The binder covered a surface of an MPN domain-containing protein from Cyanophyceae made up of a helix bearing leucines, glutamines and arginines, a neighbouring loop with a tryptophan and a tyrosine, and a small nonpolar patch to one side. All structures and outcomes here were computed predictions, not measurements from an assay.

Target sequence, possibly one domain of the protein: MNLQISQQYLQQICQQVERHYPQESCGLLLGRVVAQVNCIVEIYPTENSWDEADLTAFAAVSGSASLGGSRRERYAIAPQTLLQVQRQARDRDLQIVGVYHSHPDHPASPSEFDRAIAWPQYSYLILSVLQGQVRDHRSWRLDEQHQFQEEKILYTNAAEIDKSL

Starting binder: MNAFQAALLAHLVRSIQVRGYLAKSKERKEELKNFEREVLDFPDLPKEKQRSLRKRAEKEGFSEKRLAILDEMINE

In silico complex, binder last:
Amino acid sequence: MNLQISQQYLQQICQQVERHYPQESCGLLLGRVVAQVNCIVEIYPTENSWDEADLTAFAAVSGSASLGGSRRERYAIAPQTLLQVQRQARDRDLQIVGVYHSHPDHPASPSEFDRAIAWPQYSYLILSVLQGQVRDHRSWRLDEQHQFQEEKILYTNAAEIDKSL
Amino acid sequence: MNAFQAALLAHLVRSIQVRGYLAKSKERKEELKNFEREVLDFPDLPKEKQRSLRKRAEKEGFSEKRLAILDEMINE
């Protein structure tokens, strides 16, 4: 299980999360699945919208039992936004393959909230932002027991992405 | 479309994509990709197609709670 992302997109993510520090920021990872590799083609920054109605809707549909953790470790992407991005990705022969979000002043390890809302097969790229600077980033994916396992990140240059697709 | 309906369609799309990733035959993968495309367009489909997709979702084993939300969309 691996995440593949260009250094240029990773740098854009780092810039976004540093600009929003100390607030948590998030977004979607769009791309293709090749074997067990989630190959990122594009990022979609999103508003971190914390809305009880959106969380209730996701919980009711997904069957999630609880949503734990502190509010500083929580992110939410509105259901209408997620669906709209799924449609846009389909129209370009892409799919959502993961989510990224920042942990201001906390490690790049998933919280109980992250696990509770996580989907199988998605890469969860977590960025630790300490004092306004990204200090660590790690990618995680759920195993068959609904537990996060760390996955390798494969870094590419933008020019080489076209040769592999 | 309300938040519950949007969350359902997004959930179905993700579930179908996971099934497509795990499917072993090319024919099943293509069938699931076509199903995904139709689910993404569900609100814009004719009622007969919506009912067909609702039956398809039931055959794929989606829960009664999820199917009930599809029924609400069909009856709007």
């Amino acid at each position: 299980m691996n995440l593949q992302i260009s250094q240029q997109y990773l740098q854009q993510i780092c810039q976004q999360v540093e600009r929003h520090y100390p607030q948590e920021s998030c977004g979607l990872l769009l791309g293709r699945v090749v074997a067990q590799v989630n190959c990122i083609v594009e990022i979609y920054p999103t508003e971190n919208s914390w809305d009880e109605a959106d969380l209730t809707a996701f919980a009711a549909v997904s069957g999630s039992a609880s949503l734990g953790g502190s509010r500083r470790e929580r992110y939410a992407i509105a259901p209408q936004t997620l669906l709209q991005v799924q449609r846009q990705a389909r129209d370009r022969d892409l799919q959502i393959v993961g989510v990224y979000h920042s942990h201001p002043d906390h490690p790049a390890s998933p919280s109980e909230f992250d696990r509770a809302i996580a989907w199988p097969q998605y890469s969860y790229l977590i960025l630790s932002v300490l004092q306004g600077q990204v200090r660590d980033h790690r990618s995680w994916r759920l195993d068959e027991q609904h537990q996060f396992q760390e996955e390798k990140i494969l870094y590419t240059n933008a020019a080489e992405i076209d040769k592999s697709l | 479309m309300n938040a519950f309906q949007a969350a359902l369609l997004a959930h179905l799309v993700r579930s179908i994509q996971v099934r497509g990733y795990l499917a072993k035959s090319k024919e099943r993968k293509e069938e699931l990709k076509n199903f995904e495309r139709e689910v993404l367009d569900f609100p814009d489909l004719p009622k007969e197609k919506q009912r067909s997709l609702r039956k398809r979702a039931e055959k794929e084993g989606f829960s009664e709670k999820r199917l009930a939300i599809l029924d609400e969309m069909i009856n709007e």

At the start, binder helix 1 ran from the patch around target A57 and V61, past target L83 and Q86, to the loop carrying target W119 and Y122. Binder helix 2 lay against target R87 and R90. Every substitution was made in the binder, and each candidate was built on the best design so far.

## Candidate 1: L9H, Q17L, I69R

Computed against the starting design, L9H, Q17L and I69R were strongly negative for binding. Binder L9 had rested against target L83, while Q17 and I69 had only grazed the target. The candidate could not be placed with confidence, so its contacts were unknown and no single substitution could be blamed.

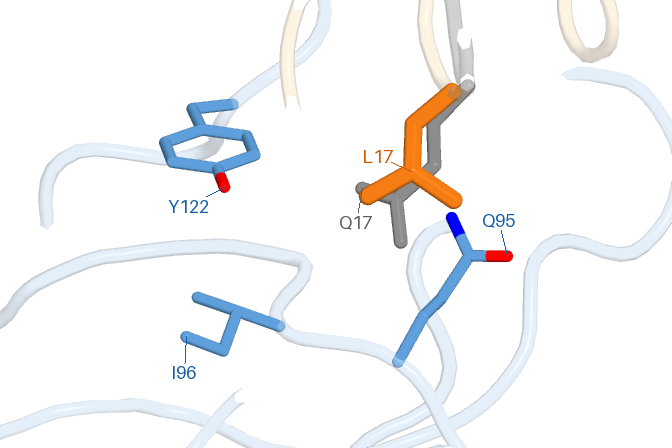
Q17L near target Q95, I96 and Y122, overlaid on the earlier pose, with the old side chain gray, the new one orange and target residues blue. Only one of the repeated predictions is pictured each time, with dashes for its possible hydrogen bonds; the text goes by what most predictions agree on, which may be fewer bonds.

## Candidate 2: L9N

Carrying L9N, the binder was predicted to be far weaker than the starting design. Leucine had given target L83 a hydrophobic partner, and with asparagine no reliable binding arrangement emerged. The two side chains are similar in size, which suggested that the trouble lay in putting a polar amide against a nonpolar surface.

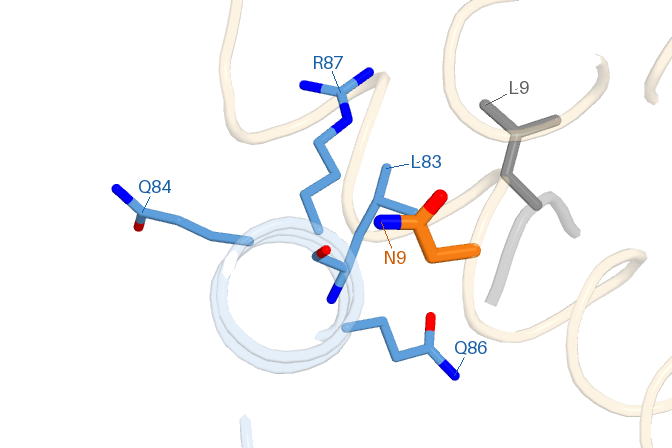
L9N overlaid on the earlier pose, beside target L83, Q84, Q86 and R87.

## Candidate 3: L8Y, L9E, V13I

In the model, L8Y, L9E and V13I appeared to leave the binder much worse at binding. The three positions still met target V61, L83 and Q86, respectively, but elsewhere the binder lost contacts with target A60, F58 and Q121 while its A10 reached target W119. A charge against L83 was a plausible cause, given L9N, though it was not tested alone.

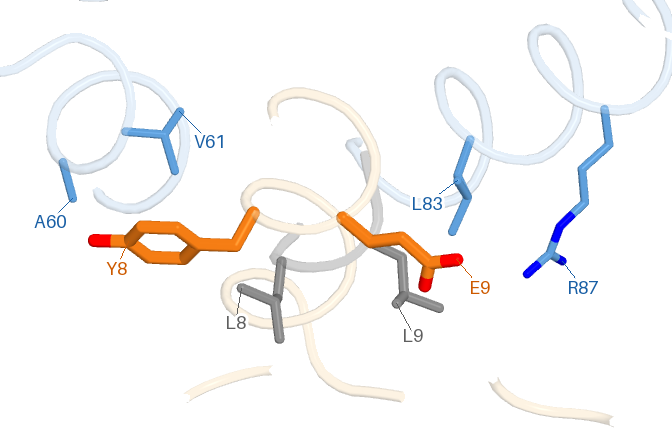
L8Y and L9E with target A60, V61, L83 and R87.

## Candidate 4: F4V, D41E, P43S

The mutant with F4V, D41E and P43S was expected to bind far less avidly than the starting design. Binder F4 had covered target T56, A57 and A60, D41 had formed a salt bridge with target R90, and P43 had brushed target R87. Without a trustworthy pose for the candidate, the source of the loss stayed unclear.

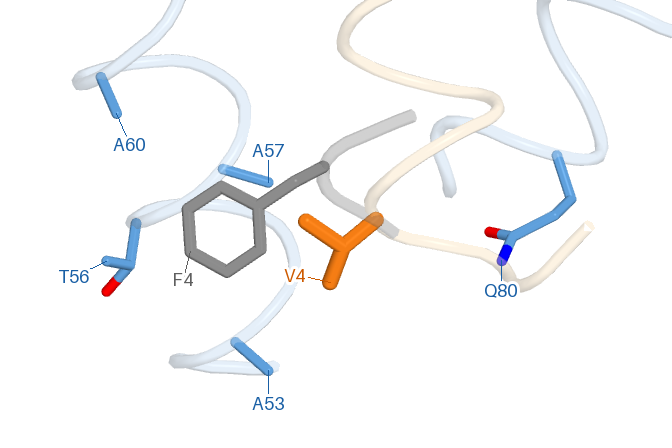
F4V overlaid on the earlier pose, near target T56, A57 and A60.

## Candidate 5: L40I, A57F, R66Y

The computed effect of L40I, A57F and R66Y was negative for binding, so the starting design stayed in place. Binder I40 kept leucine's contacts with target Q86, R87 and R90, and binder F57 made no lasting contact. Y66 lay against target V61 and kept the hydrogen bond to its backbone, but lost the one to target S62. A new salt bridge from binder D41 to target R87 evidently did not offset the cost, whose origin was uncertain.

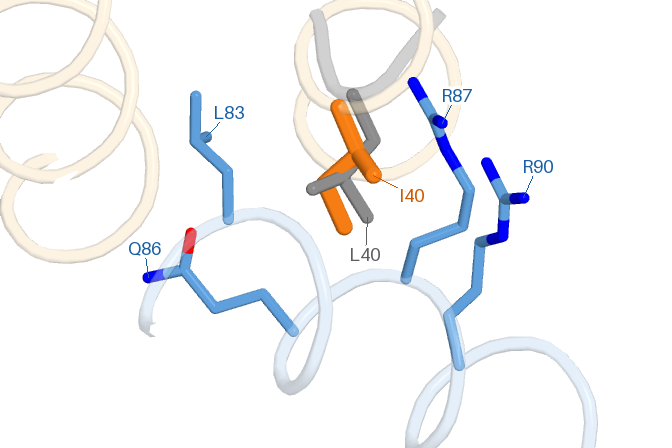
L40I among target L83, Q86, R87 and R90.

## Candidate 6: R14I

With R14I, the design was predicted to be a stronger binder, and it became the best design so far. Both arginine and isoleucine lay against target W119 and Y122, so the partners were unchanged. A compact hydrophobic side chain probably suited these aromatic rings because it could cover them without the cost of partly burying a charge.

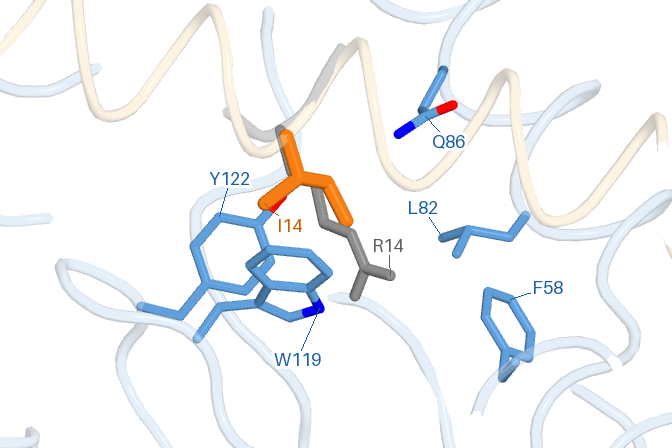
R14I with target W119, Y122, F58, L82 and Q86.

## Candidate 7: R66E

As modelled, R66E left the binder no better or worse at binding, and it was not kept. Arginine had donated hydrogen bonds to the backbone of target V61 and S62, whereas glutamate hardly reached V61. Those bonds apparently added little, as is common where water can take their place.

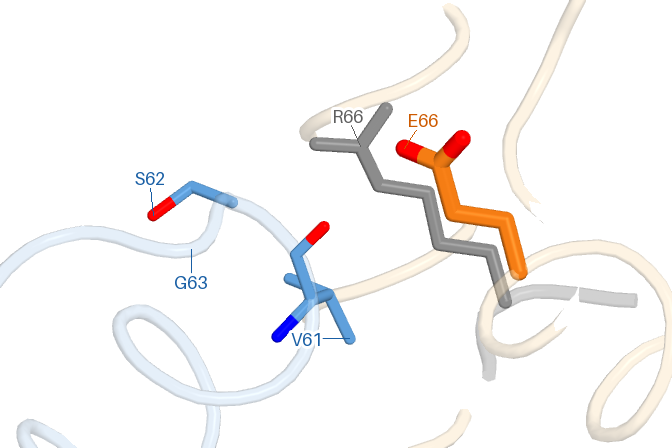
R66E beside target V61, S62 and G63.

## Candidate 8: Y21R

The Y21R mutant was expected to bind more avidly than the best design so far, and it was carried forward. Arginine preserved tyrosine's packing against target V33 and Q121 and added hydrogen bonds to target N38 and the Q121 backbone. Binder A7 also gained contact with target V61. Arginine's long stem and hydrogen-bonding tip seemed to outweigh any repulsion from nearby target R141.

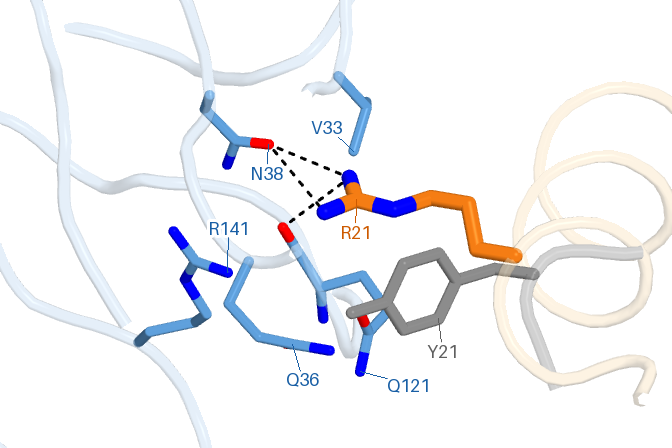
Y21R with target V33, N38, Q121 and R141.

## Candidate 9: A10I, H11I, D41E

Computed against the best design so far, A10I, H11I and D41E were strongly negative for binding and were dropped. Both isoleucines reached target F58, but binder position 10 lost its backbone hydrogen bond with target Q86, and E41 lost the salt bridge to target R90. Crowding at position 10 or the missing charge pair could have been responsible. More nonpolar contact did not rescue the combination.

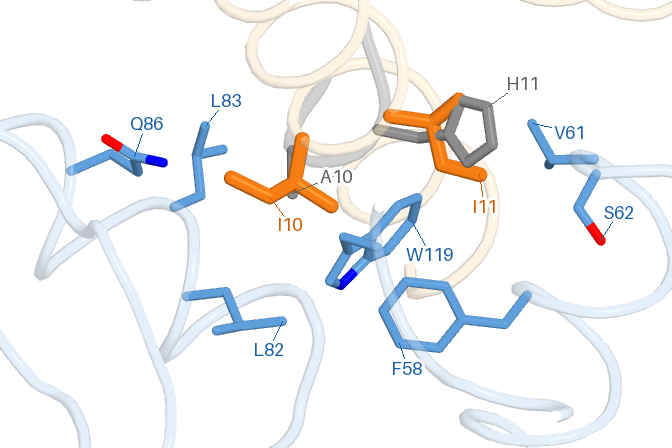
H11I and A10I near target F58, V61, L82, Q86 and W119.

## Candidate 10: A3E

Carrying A3E, the binder was predicted to be no different in strength, so alanine stayed. Binder A3 had only skimmed the target, and glutamate brought a negative charge near target D51 and D54. Elsewhere, binder Q17 gained a hydrogen bond to target Y122. Any repulsion was presumably weak or offset.

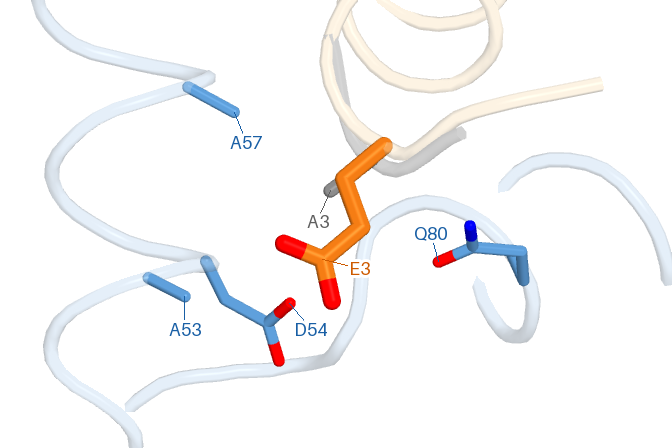
A3E near target A53, D54, A57 and Q80.

## Candidate 11: R66K

In the model, R66K appeared to make binding neither better nor worse, and it was set aside. Lysine lost the hydrogen bond to the target V61 backbone, while binder K65 gained one to the target A60 backbone and binder L22 met target Q121. Together with R66E, this suggested that the charge at position 66 mattered little.

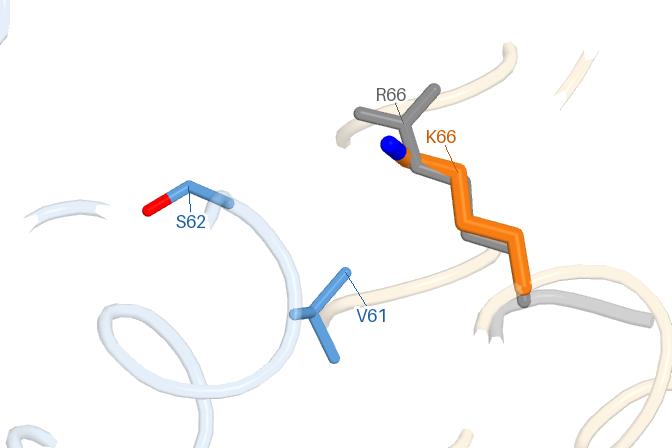
R66K beside target V61 and S62.

## Candidate 12: F4T, L8S, S15E

The mutant with F4T, L8S and S15E was expected to bind more avidly, and all three substitutions were carried forward. The small, polar T4 and S8 gave up the packing against target T56, A57, A60 and V61, and other binder residues lost contacts around that patch too. Meanwhile E15 settled against target W119, which serine had scarcely reached, and binder Q17 formed a hydrogen bond to target Y122. The patch thus seemed dispensable in this design, although no one substitution could take the credit.

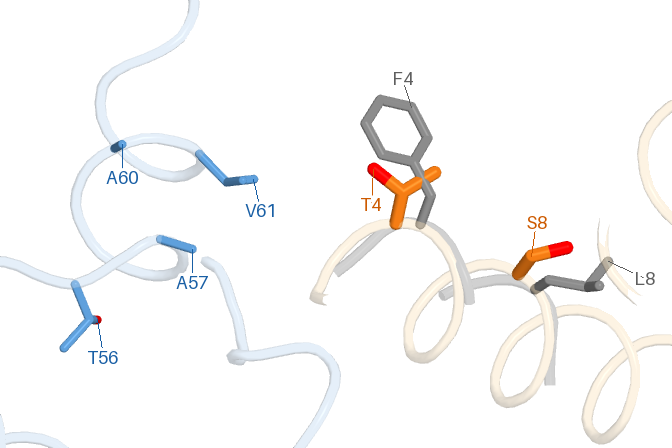
F4T and L8S with target T56, A57, A60 and V61.

## Candidate 13: D44E

The computed outcome of D44E was flat for binding, and aspartate was retained. Either acid made only glancing contact with target R87, so the extra length gained no salt bridge. A new hydrogen bond from binder Q17 to the target I96 backbone brought no evident benefit.

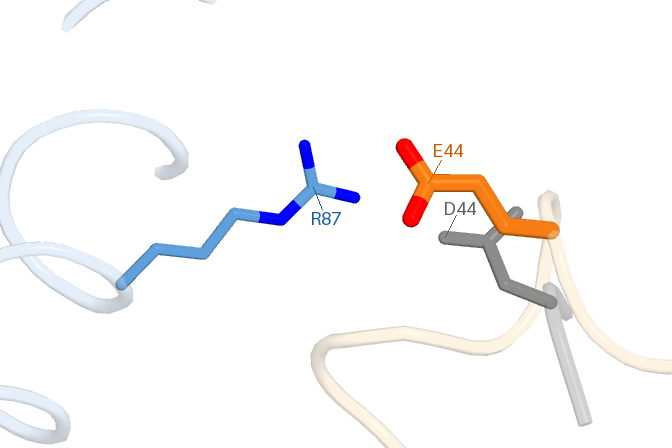
D44E beside target R87.

## Candidate 14: A3D, L9V, L40F

With A3D, L9V and L40F, the binder was predicted to be weaker than the best design so far and was discarded. Binder D3 stayed at the margin, V9 still met target L83, and F40 kept leucine's partners. However, binder K33 lost its salt bridge to target D93, and binder R37 and Q17 lost hydrogen bonds with target R90 and Y122. The bulky ring may have shifted helix 2, or valine may have covered L83 less well.

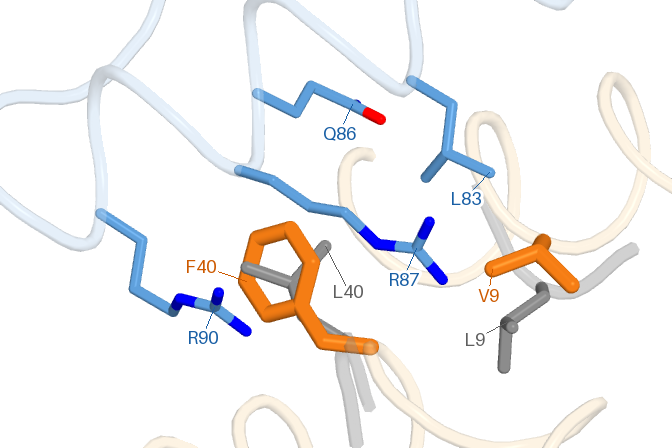
L40F and L9V with target L83, Q86, R87 and R90.

## Candidate 15: A3S

As modelled, A3S left the binder about equally good at binding, and it was not adopted. Serine, like alanine, merely brushed target P79 and Q80. This agreed with A3E in suggesting a tolerant position at the rim of the interface.

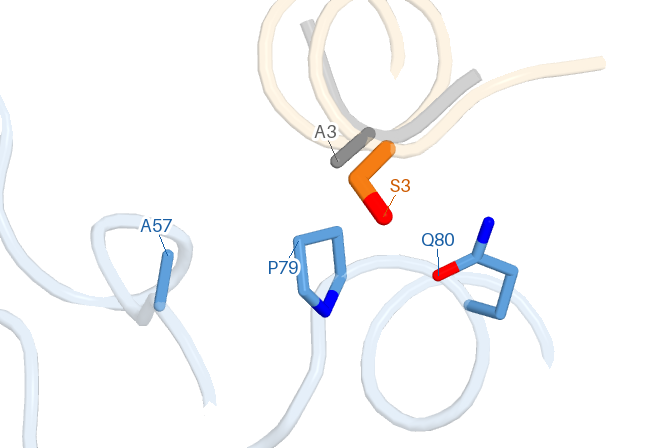
A3S near target A57, P79 and Q80.

## Candidate 16: Q17L, E36F, L40I

The mutant with Q17L, E36F and L40I was expected to bind far less avidly and was dropped. Leucine could not reproduce the hydrogen bond from binder Q17 to target Y122, and binder F36 leaned on target R90 while position 40 lost touch with it. Binder M1 also came away from target L83, and A10 from target L82 and Q86. Both helices were therefore affected, but no cause was isolated.

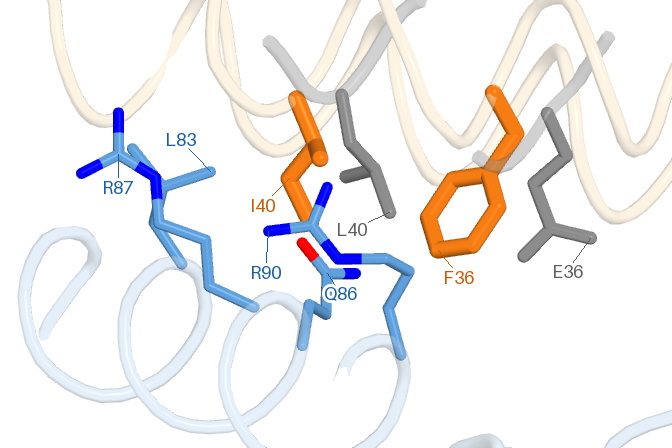
L40I and E36F with target L83, Q86, R87 and R90.

## Candidate 17: I14A

Computed against the best design so far, I14A was negative for binding, so isoleucine stayed. Alanine still touched target W119 but no longer reached Y122. Read alongside R14I, this suggested that position 14 benefited from a side chain both nonpolar and large enough to span the two rings.

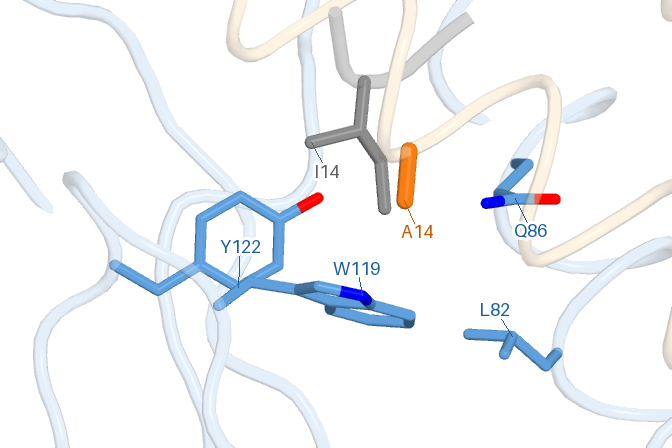
I14A with target W119, Y122, L82 and Q86.

## Candidate 18: L9I, K33R, P43E

Carrying L9I, K33R and P43E, the binder was predicted to bind much as before, and none of the three was kept. Binder I9 maintained the hydrophobic contact with target L83. R33 lost lysine's salt bridge to target D93, while E43 formed one with target R87. These changes may have cancelled, or each may have mattered little.

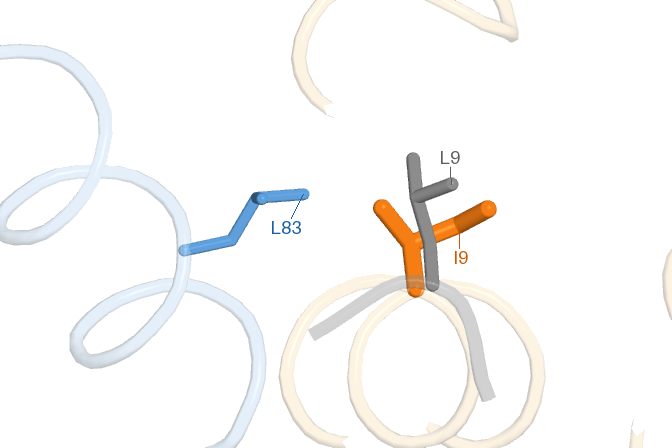
L9I against target L83.

## What the predictions favored

The best design overall was candidate 12, which carried F4T, L8S, R14I, S15E and Y21R and was predicted to bind far better than the start.

Final binder: MNATQAASLAHLVIEIQVRGRLAKSKERKEELKNFEREVLDFPDLPKEKQRSLRKRAEKEGFSEKRLAILDEMINE

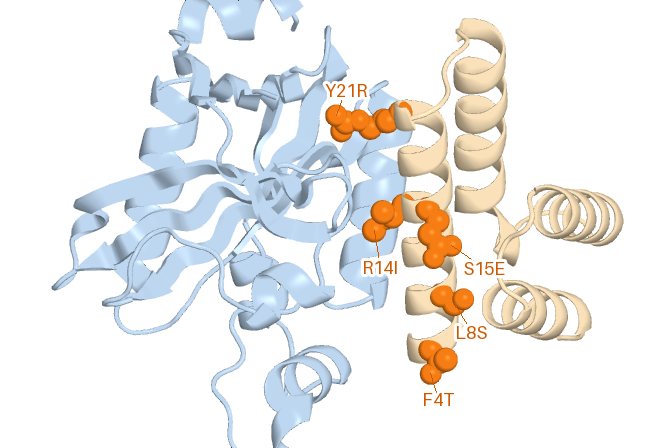
The whole final complex, with the target pale blue, the binder pale orange and the side chains that differ from the start as orange spheres.

On binder helix 1, the predictions favored leucine, or perhaps isoleucine, at position 9 against target L83, a sizeable hydrophobic residue at 14 across target W119 and Y122, and arginine at 21 to hydrogen-bond with target N38 and the Q121 backbone. Single substitutions showed that each of these positions mattered.

Combined substitutions gave weaker support for a small residue at binder position 10, glutamate at 15 against target W119, and glutamine at 17 beside target Y122. On helix 2, they pointed to keeping L40 against target Q86, R87 and R90, and D41 paired with R90. Binder positions 3, 44 and 66 tolerated the single changes tried, and 4 and 8 could be small and polar in the company of E15.

The predictions argued most directly against a polar residue at binder position 9 and against arginine or alanine at 14. More tentatively, they disfavored adding bulk at 10, replacing Q17 with leucine, reshaping L40 or lengthening D41.